# Substitutions in a nanobody against a cysteine-rich CPCC domain protein

The target was a cysteine-rich CPCC domain-containing protein from Streptosporangiaceae.

Target sequence: MTSTATAIHCPDCQVEPGTPHELGCDVACCPVCGIQQLQCREHEFAEVFSIWTGRWPGEVECEREGWWCIWRPGEGGWVRCDPDHPEARHDLNRLLIAAGNRELVWSREHQQWVRL

Starting nanobody, numbered sequentially along the chain: EVQLLESGGGLVQPGGSLRLSCAASGRTVRIYSMAWFRQAPGKERELVSEIRYDGRIYYADSVKGRFTISRDNSKNTLYLQMNSLKPEDTAVYYCNADGSWLNIYFDYWGQGTLVTVSS

All structures were computed, and every statement about binding rests on a prediction of the interface rather than a measurement.

## Round 1: Trp101Phe

Trp101Phe, in the nanobody's CDR3, was predicted to be helpful. The tryptophan had packed against the target's Val27, Cys29, Ile35, Gln36 and Pro57 and hydrogen-bonded to the Val27 backbone. Phenylalanine gave up that bond and Ile35 but kept the rest. Elsewhere, nanobody Arg30 gained a salt bridge to target Asp12, Leu47 reached target Trp71, and Asn103 took over target Ile35. The smaller ring may have let neighbouring loops settle more closely. This variant became the incumbent.

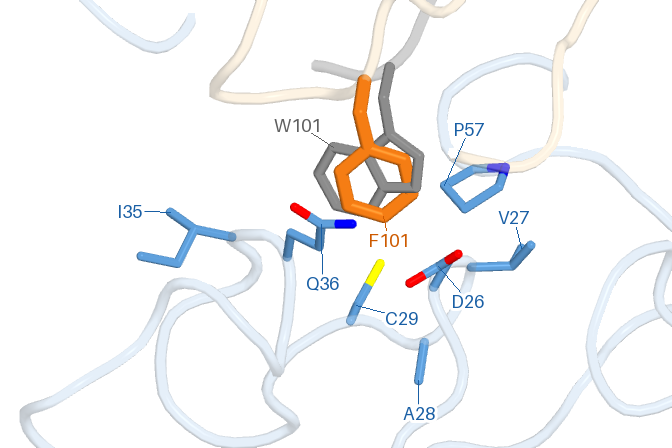
Trp101Phe near target Val27, Cys29, Ile35, Gln36 and Pro57, with the old side chain gray, the new one orange and target residues blue. The close-ups each come from a single predicted structure, whose polar contacts are dashed; the description keeps to bonds found in a majority of the models.

## Round 2: Arg56Tyr

The CDR2 substitution Arg56Tyr was predicted to be very harmful. Arginine had only grazed the target's Glu59 and His90, and tyrosine made no lasting contact, although nanobody Ser100 gained packing against target Leu92. Losing a positive charge near Glu59 may have mattered, but these contacts did not explain so large an effect. The incumbent stayed.

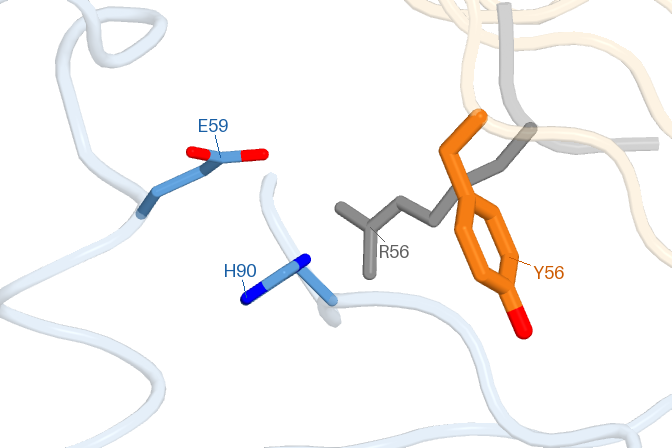
Arg56Tyr beside target Glu59 and His90.

## Round 3: Arg52Asn

Arg52Asn, also in CDR2, was predicted to do severe harm and was discarded. In the incumbent's model, this arginine lay only lightly against the target's Ala88, Arg89 and His90. The asparagine variant could not be placed on the target with confidence, so the cause remained unclear.

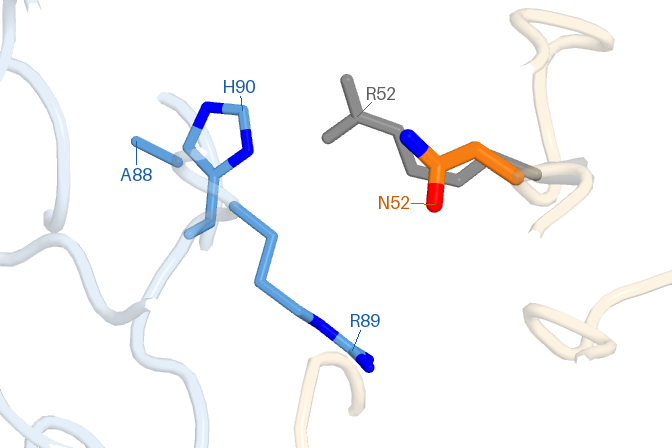
Arg52Asn near target Ala88, Arg89 and His90, with the variant superimposed on the earlier design's pose.

## Round 4: Tyr53His

The prediction for Tyr53His in CDR2 was strongly harmful. Tyrosine had rested against the target's Pro11, Trp52, Arg55, Trp56 and Glu59, with hydrogen bonds to the Trp56 backbone and to Glu59. With histidine, no reliable binding geometry emerged. The shorter, more polar side chain probably could not supply the same combination of packing and hydrogen bonding. Tyr53 was retained.

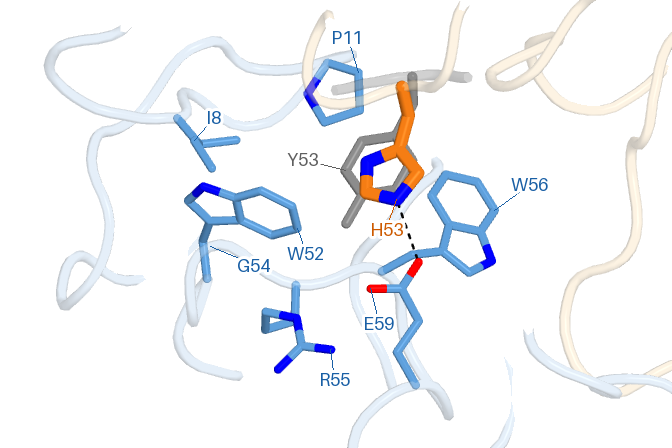
Tyr53His among target Pro11, Trp52, Arg55, Trp56 and Glu59.

## Round 5: Tyr32Leu and Phe101Trp

Combining Tyr32Leu in CDR1 with the reversion Phe101Trp was predicted to be harmful. Tyr32 had packed on the target's Trp56 and Leu92 and hydrogen-bonded to Glu59, whereas leucine kept only Trp56. The restored tryptophan added target Ile35, Trp56 and a hydrogen bond to the Asp26 backbone. Since phenylalanine had already been favored at this position, either substitution could have contributed to the decline. Neither was kept.

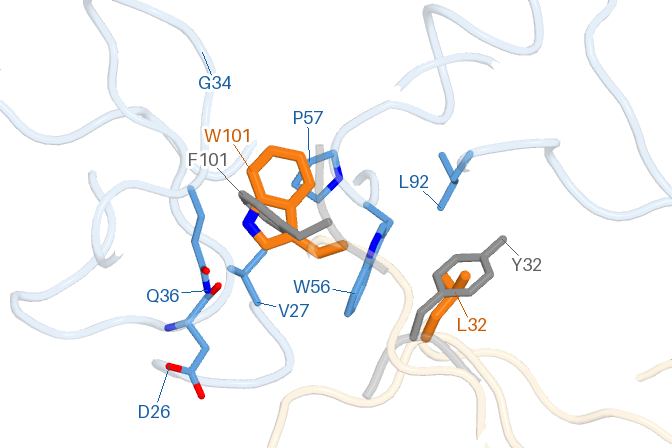
Tyr32Leu and Phe101Trp with target Asp26, Val27, Gln36, Trp56, Pro57 and Leu92.

## Round 6: Arg30Ser

Arg30Ser in CDR1 was predicted to be highly harmful. Arginine had packed on the target's Pro11 and Asp12, hydrogen-bonded to the Pro11 backbone and formed a salt bridge with Asp12. Serine, short and uncharged, held none of these. Nanobody Tyr32 also lost its bond to target Glu59, and Leu47 left target Trp71, suggesting that Arg30 helped to position the wider interface. The incumbent was unchanged.

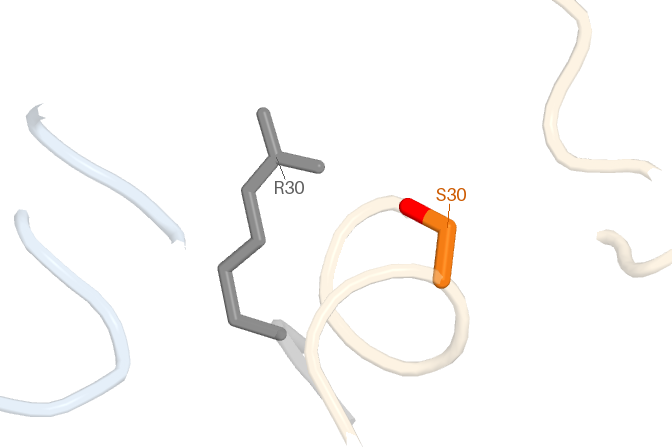
Arg30Ser, with the old binder superimposed on the new pose and no target residue near enough to draw.

## Round 7: Ser33Val

In CDR1, Ser33Val was predicted to be helpful. Serine had hydrogen-bonded to the target's Arg89, and valine packed against it instead. An arginine offers a hydrocarbon stem as well as a charged tip, which may explain why a small nonpolar neighbour suited it. Nanobody Phe37 and Tyr58 also gained packing on target Trp78 and Pro86, respectively, while Leu47 moved from target Trp71 to Glu87. Val33 joined Phe101 in the new incumbent.

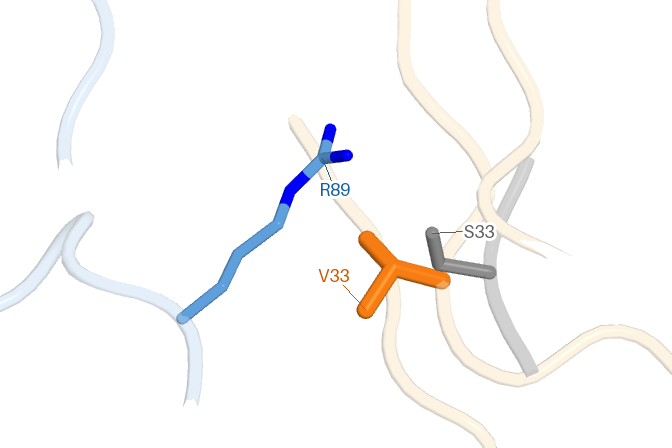
Ser33Val next to target Arg89.

## Round 8: Tyr105Asp and Asp107Thr

Together, the CDR3 substitutions Tyr105Asp and Asp107Thr were predicted to be harmful. Tyr105 had packed on the target's Asn93, and Asp107 had hydrogen-bonded to its Trp78. Neither replacement maintained a contact. Nanobody Phe101 also left target Val27 and Gln36 for Leu95, and Ser100 lost target Leu92, so the loop seemed to have shifted. The two effects could not be separated, and the pair was dropped.

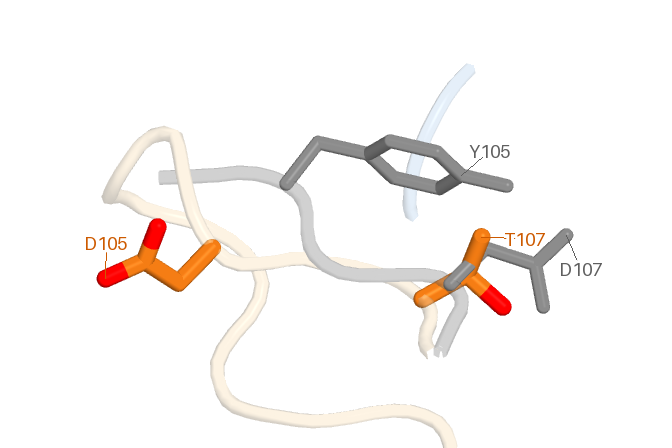
Tyr105Asp and Asp107Thr, with the old binder superimposed on the new pose and no target residue within drawing range.

## Round 9: Arg52Val

Arg52Val in CDR2 was predicted to be harmful. In this incumbent, Arg52 formed a salt bridge with the target's Glu59 and a hydrogen bond with His90. Valine could make neither and had no stable contact. Nanobody Arg56 picked up a salt bridge to Glu59, but this apparently did not compensate, and Arg52 stayed.

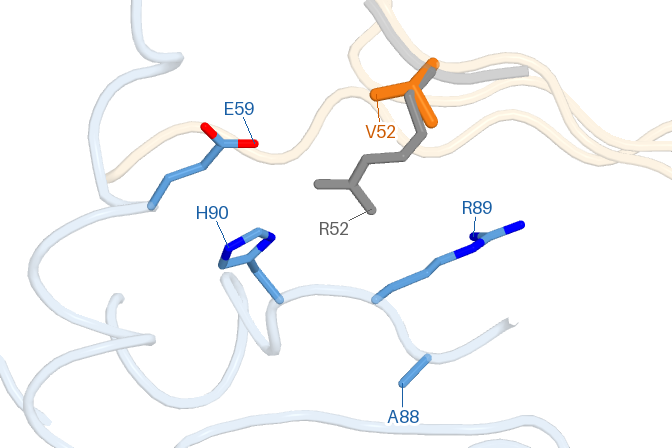
Arg52Val near target Glu59, Ala88, Arg89 and His90.

## Round 10: Arg56Thr and Ser100Leu

Harm was also predicted for Arg56Thr in CDR2 paired with Ser100Leu in CDR3. Arg56 had made only marginal contacts, and threonine made no persistent ones. Ser100 had hydrogen-bonded through its backbone to the target's Trp56 and packed on Leu92, whereas leucine lay against Gln36. Nanobody Phe101 lost target Val27 and Gln36, and Asn103 lost target Ile35. The bulkier leucine may have displaced the loop, although its effect was not isolated. The incumbent stood.

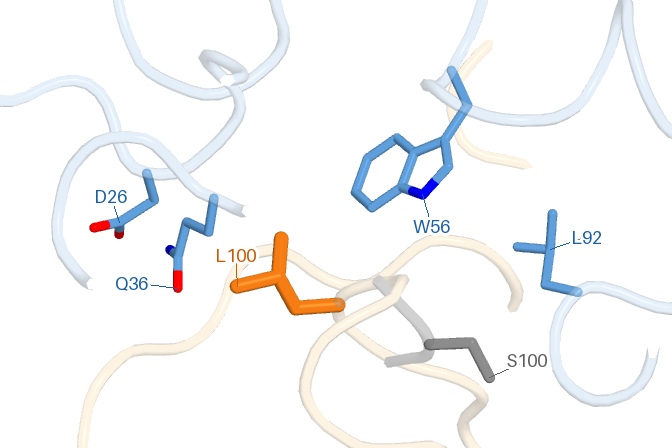
Ser100Leu with target Asp26, Gln36, Trp56 and Leu92.

## Round 11: Asn96Glu and Asp98Trp

Asn96Glu and Asp98Trp, at the start of CDR3, were jointly predicted to be helpful. Asn96 had hydrogen-bonded to the target's Arg89, and Asp98 had formed a salt bridge with it. Now Glu96 supplied the salt bridge, while Trp98 packed against target Trp78, Arg89 and Leu92. Nanobody Arg56 also gained a salt bridge to target Glu59. The pair plausibly worked by preserving the charge pairing while adding a broad aromatic surface, but neither could be credited alone. Both entered the incumbent.

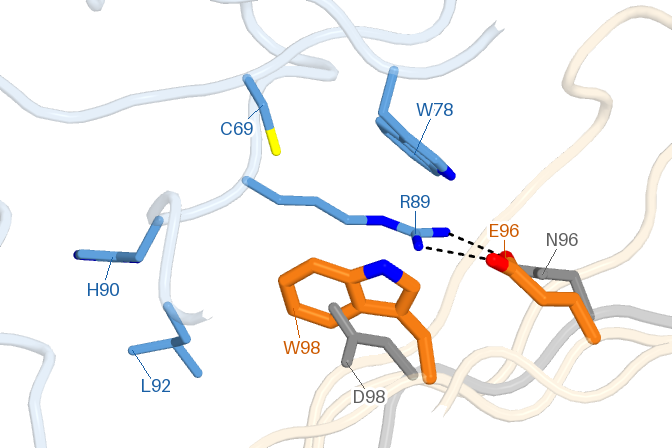
Asn96Glu and Asp98Trp around target Trp78, Arg89, His90 and Leu92.

## Round 12: Tyr32Phe and Phe101Lys

Tyr32Phe in CDR1 with Phe101Lys in CDR3 was predicted to be harmless, though no improvement. Phe32 lost the tyrosine's hydrogen bonds to the target's Glu59 and His90 but packed on both, as well as on Trp56 and Leu92. Lys101 kept target Gln36 and traded Val27 and Trp56 for a salt bridge with Asp26. Nanobody Asp54 also came near the like-charged target Glu59. Gains and losses may have cancelled, and the incumbent remained.

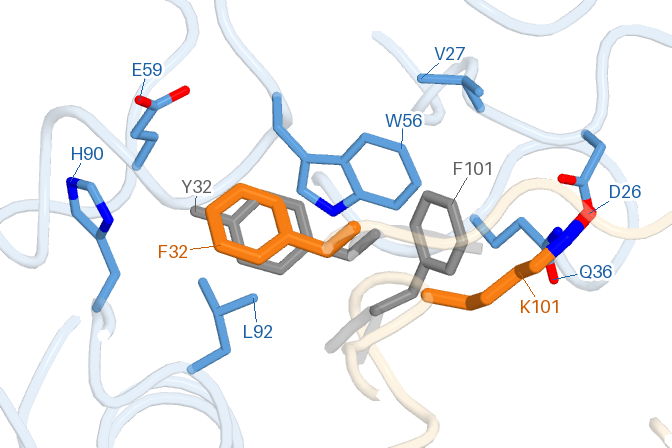
Tyr32Phe and Phe101Lys with target Asp26, Val27, Gln36, Trp56, Glu59, His90 and Leu92.

## Round 13: Arg52Val

Repeated on the current incumbent, Arg52Val was predicted to be essentially neutral. Arg52 now held only a hydrogen bond to the target's His90, while nanobody Arg56 paired with target Glu59. Valine again made no lasting contact, and nanobody Asp54 drew close to Glu59. With no salt bridge of its own to lose, Arg52 may have mattered less than in round 9, a reminder that a substitution's cost depends on its background. The variant was not adopted.

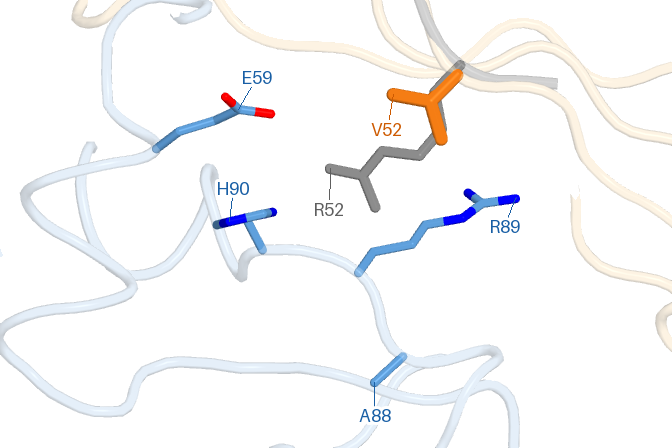
Arg52Val beside target Glu59, Ala88, Arg89 and His90.

## Round 14: Trp98Leu and Tyr105Asp

The CDR3 pair Trp98Leu and Tyr105Asp was predicted to be harmful. Where tryptophan had spanned the target's Trp78, Arg89 and Leu92, leucine merely brushed Arg89. Asp105 again lacked the tyrosine's contact with target Asn93. Nanobody Leu47 and Tyr58 also lost target Glu87 and Pro86, respectively. Removing two aromatic side chains probably cost too much packing, although their shares were unknown. Both original residues were kept.

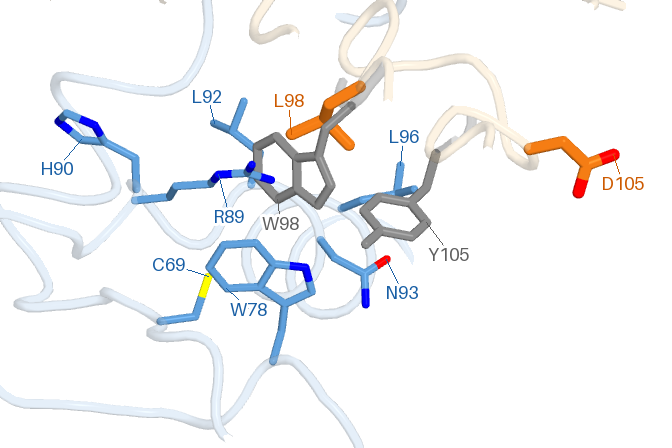
Trp98Leu and Tyr105Asp near target Trp78, Arg89, Leu92, Asn93 and Leu96.

## Round 15: Arg52Gln and Leu102Val

Arg52Gln in CDR2 and Leu102Val in CDR3 were together predicted to be harmless. Glutamine lost the hydrogen bond to the target's His90 and only skimmed Glu59 and Ala88. Valine no longer reached target Ile35 but preserved the leucine's packing on Leu95 and Trp113, suggesting that a smaller hydrophobic residue could serve there. With no gain predicted, the incumbent stayed.

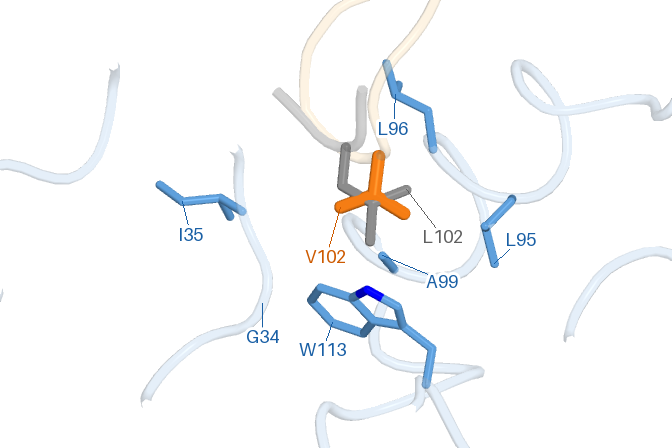
Leu102Val with target Ile35, Leu95, Leu96 and Trp113.

## Round 16: Tyr53Gln

Tyr53Gln in CDR2 was predicted to be very harmful. Glutamine touched the target's Pro11 and Trp56 but lost the tyrosine's hydrogen bonds to the Trp56 backbone and Glu59. Nanobody Arg30 lost its salt bridge to target Asp12, and Tyr32 lost target Trp56. New contacts from nanobody Arg27 and Ile31, to target Asp26 and Asp12 respectively, did not make up the difference. As with histidine, a smaller polar residue seemed unable to replace the tyrosine, and the variant was rejected.

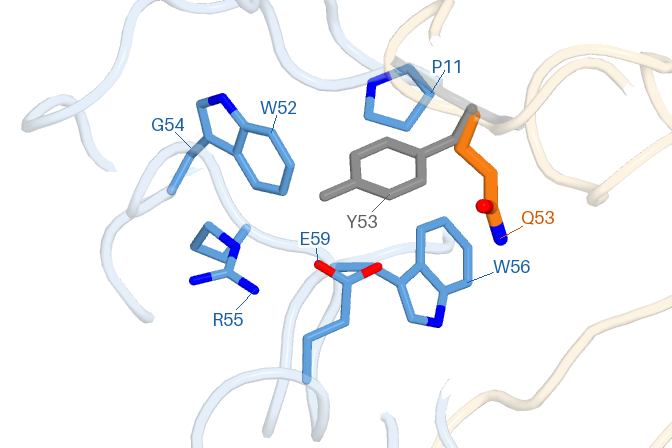
Tyr53Gln among target Pro11, Trp52, Arg55, Trp56 and Glu59.

## The best design and what the target favors

The best design was the incumbent from round 11, carrying Ser33Val, Asn96Glu, Asp98Trp and Trp101Phe. It was predicted to bind far better than the starting nanobody, with a confidently modelled interface.

Final sequence: EVQLLESGGGLVQPGGSLRLSCAASGRTVRIYVMAWFRQAPGKERELVSEIRYDGRIYYADSVKGRFTISRDNSKNTLYLQMNSLKPEDTAVYYCEAWGSFLNIYFDYWGQGTLVTVSS

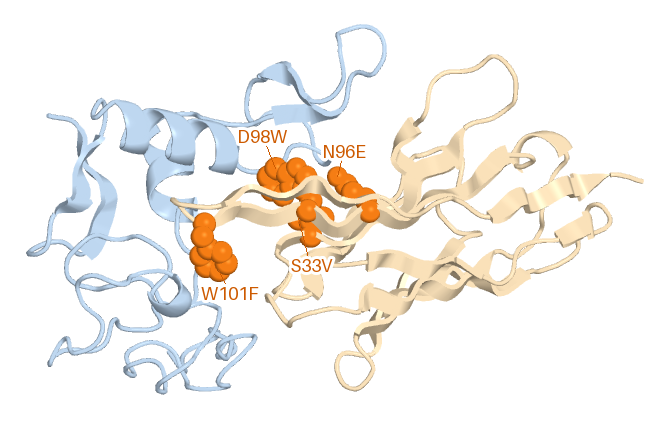
The final complex, with the target pale blue, the nanobody pale orange and side chains that differ from the start shown as orange spheres.

The predictions favored a nanobody with tyrosine at 53, combining packing and hydrogen bonds at target Trp56 and Glu59, and arginine at 30, reaching target Pro11 and Asp12. Arginine was also preferred at 56, near target Glu59. Around target Arg89, they favored small nonpolar Val33 and the pairing of acidic Glu96 with aromatic Trp98, alongside the existing salt bridge from nanobody Glu50. Phenylalanine was preferred to tryptophan at nanobody position 101, facing target Val27 and Gln36.

Paired substitutions gave more tentative support for an aromatic ring at nanobody position 32, a small residue at 100, a hydrophobic one at 102, and retaining Tyr105 and Asp107. Position 52 accepted valine or glutamine only on the final background, so arginine remained the safer choice. Above all, the predictions argued against replacing the nanobody's Tyr53 or Arg30 with smaller polar residues, or introducing tyrosine at 56 or asparagine at 52.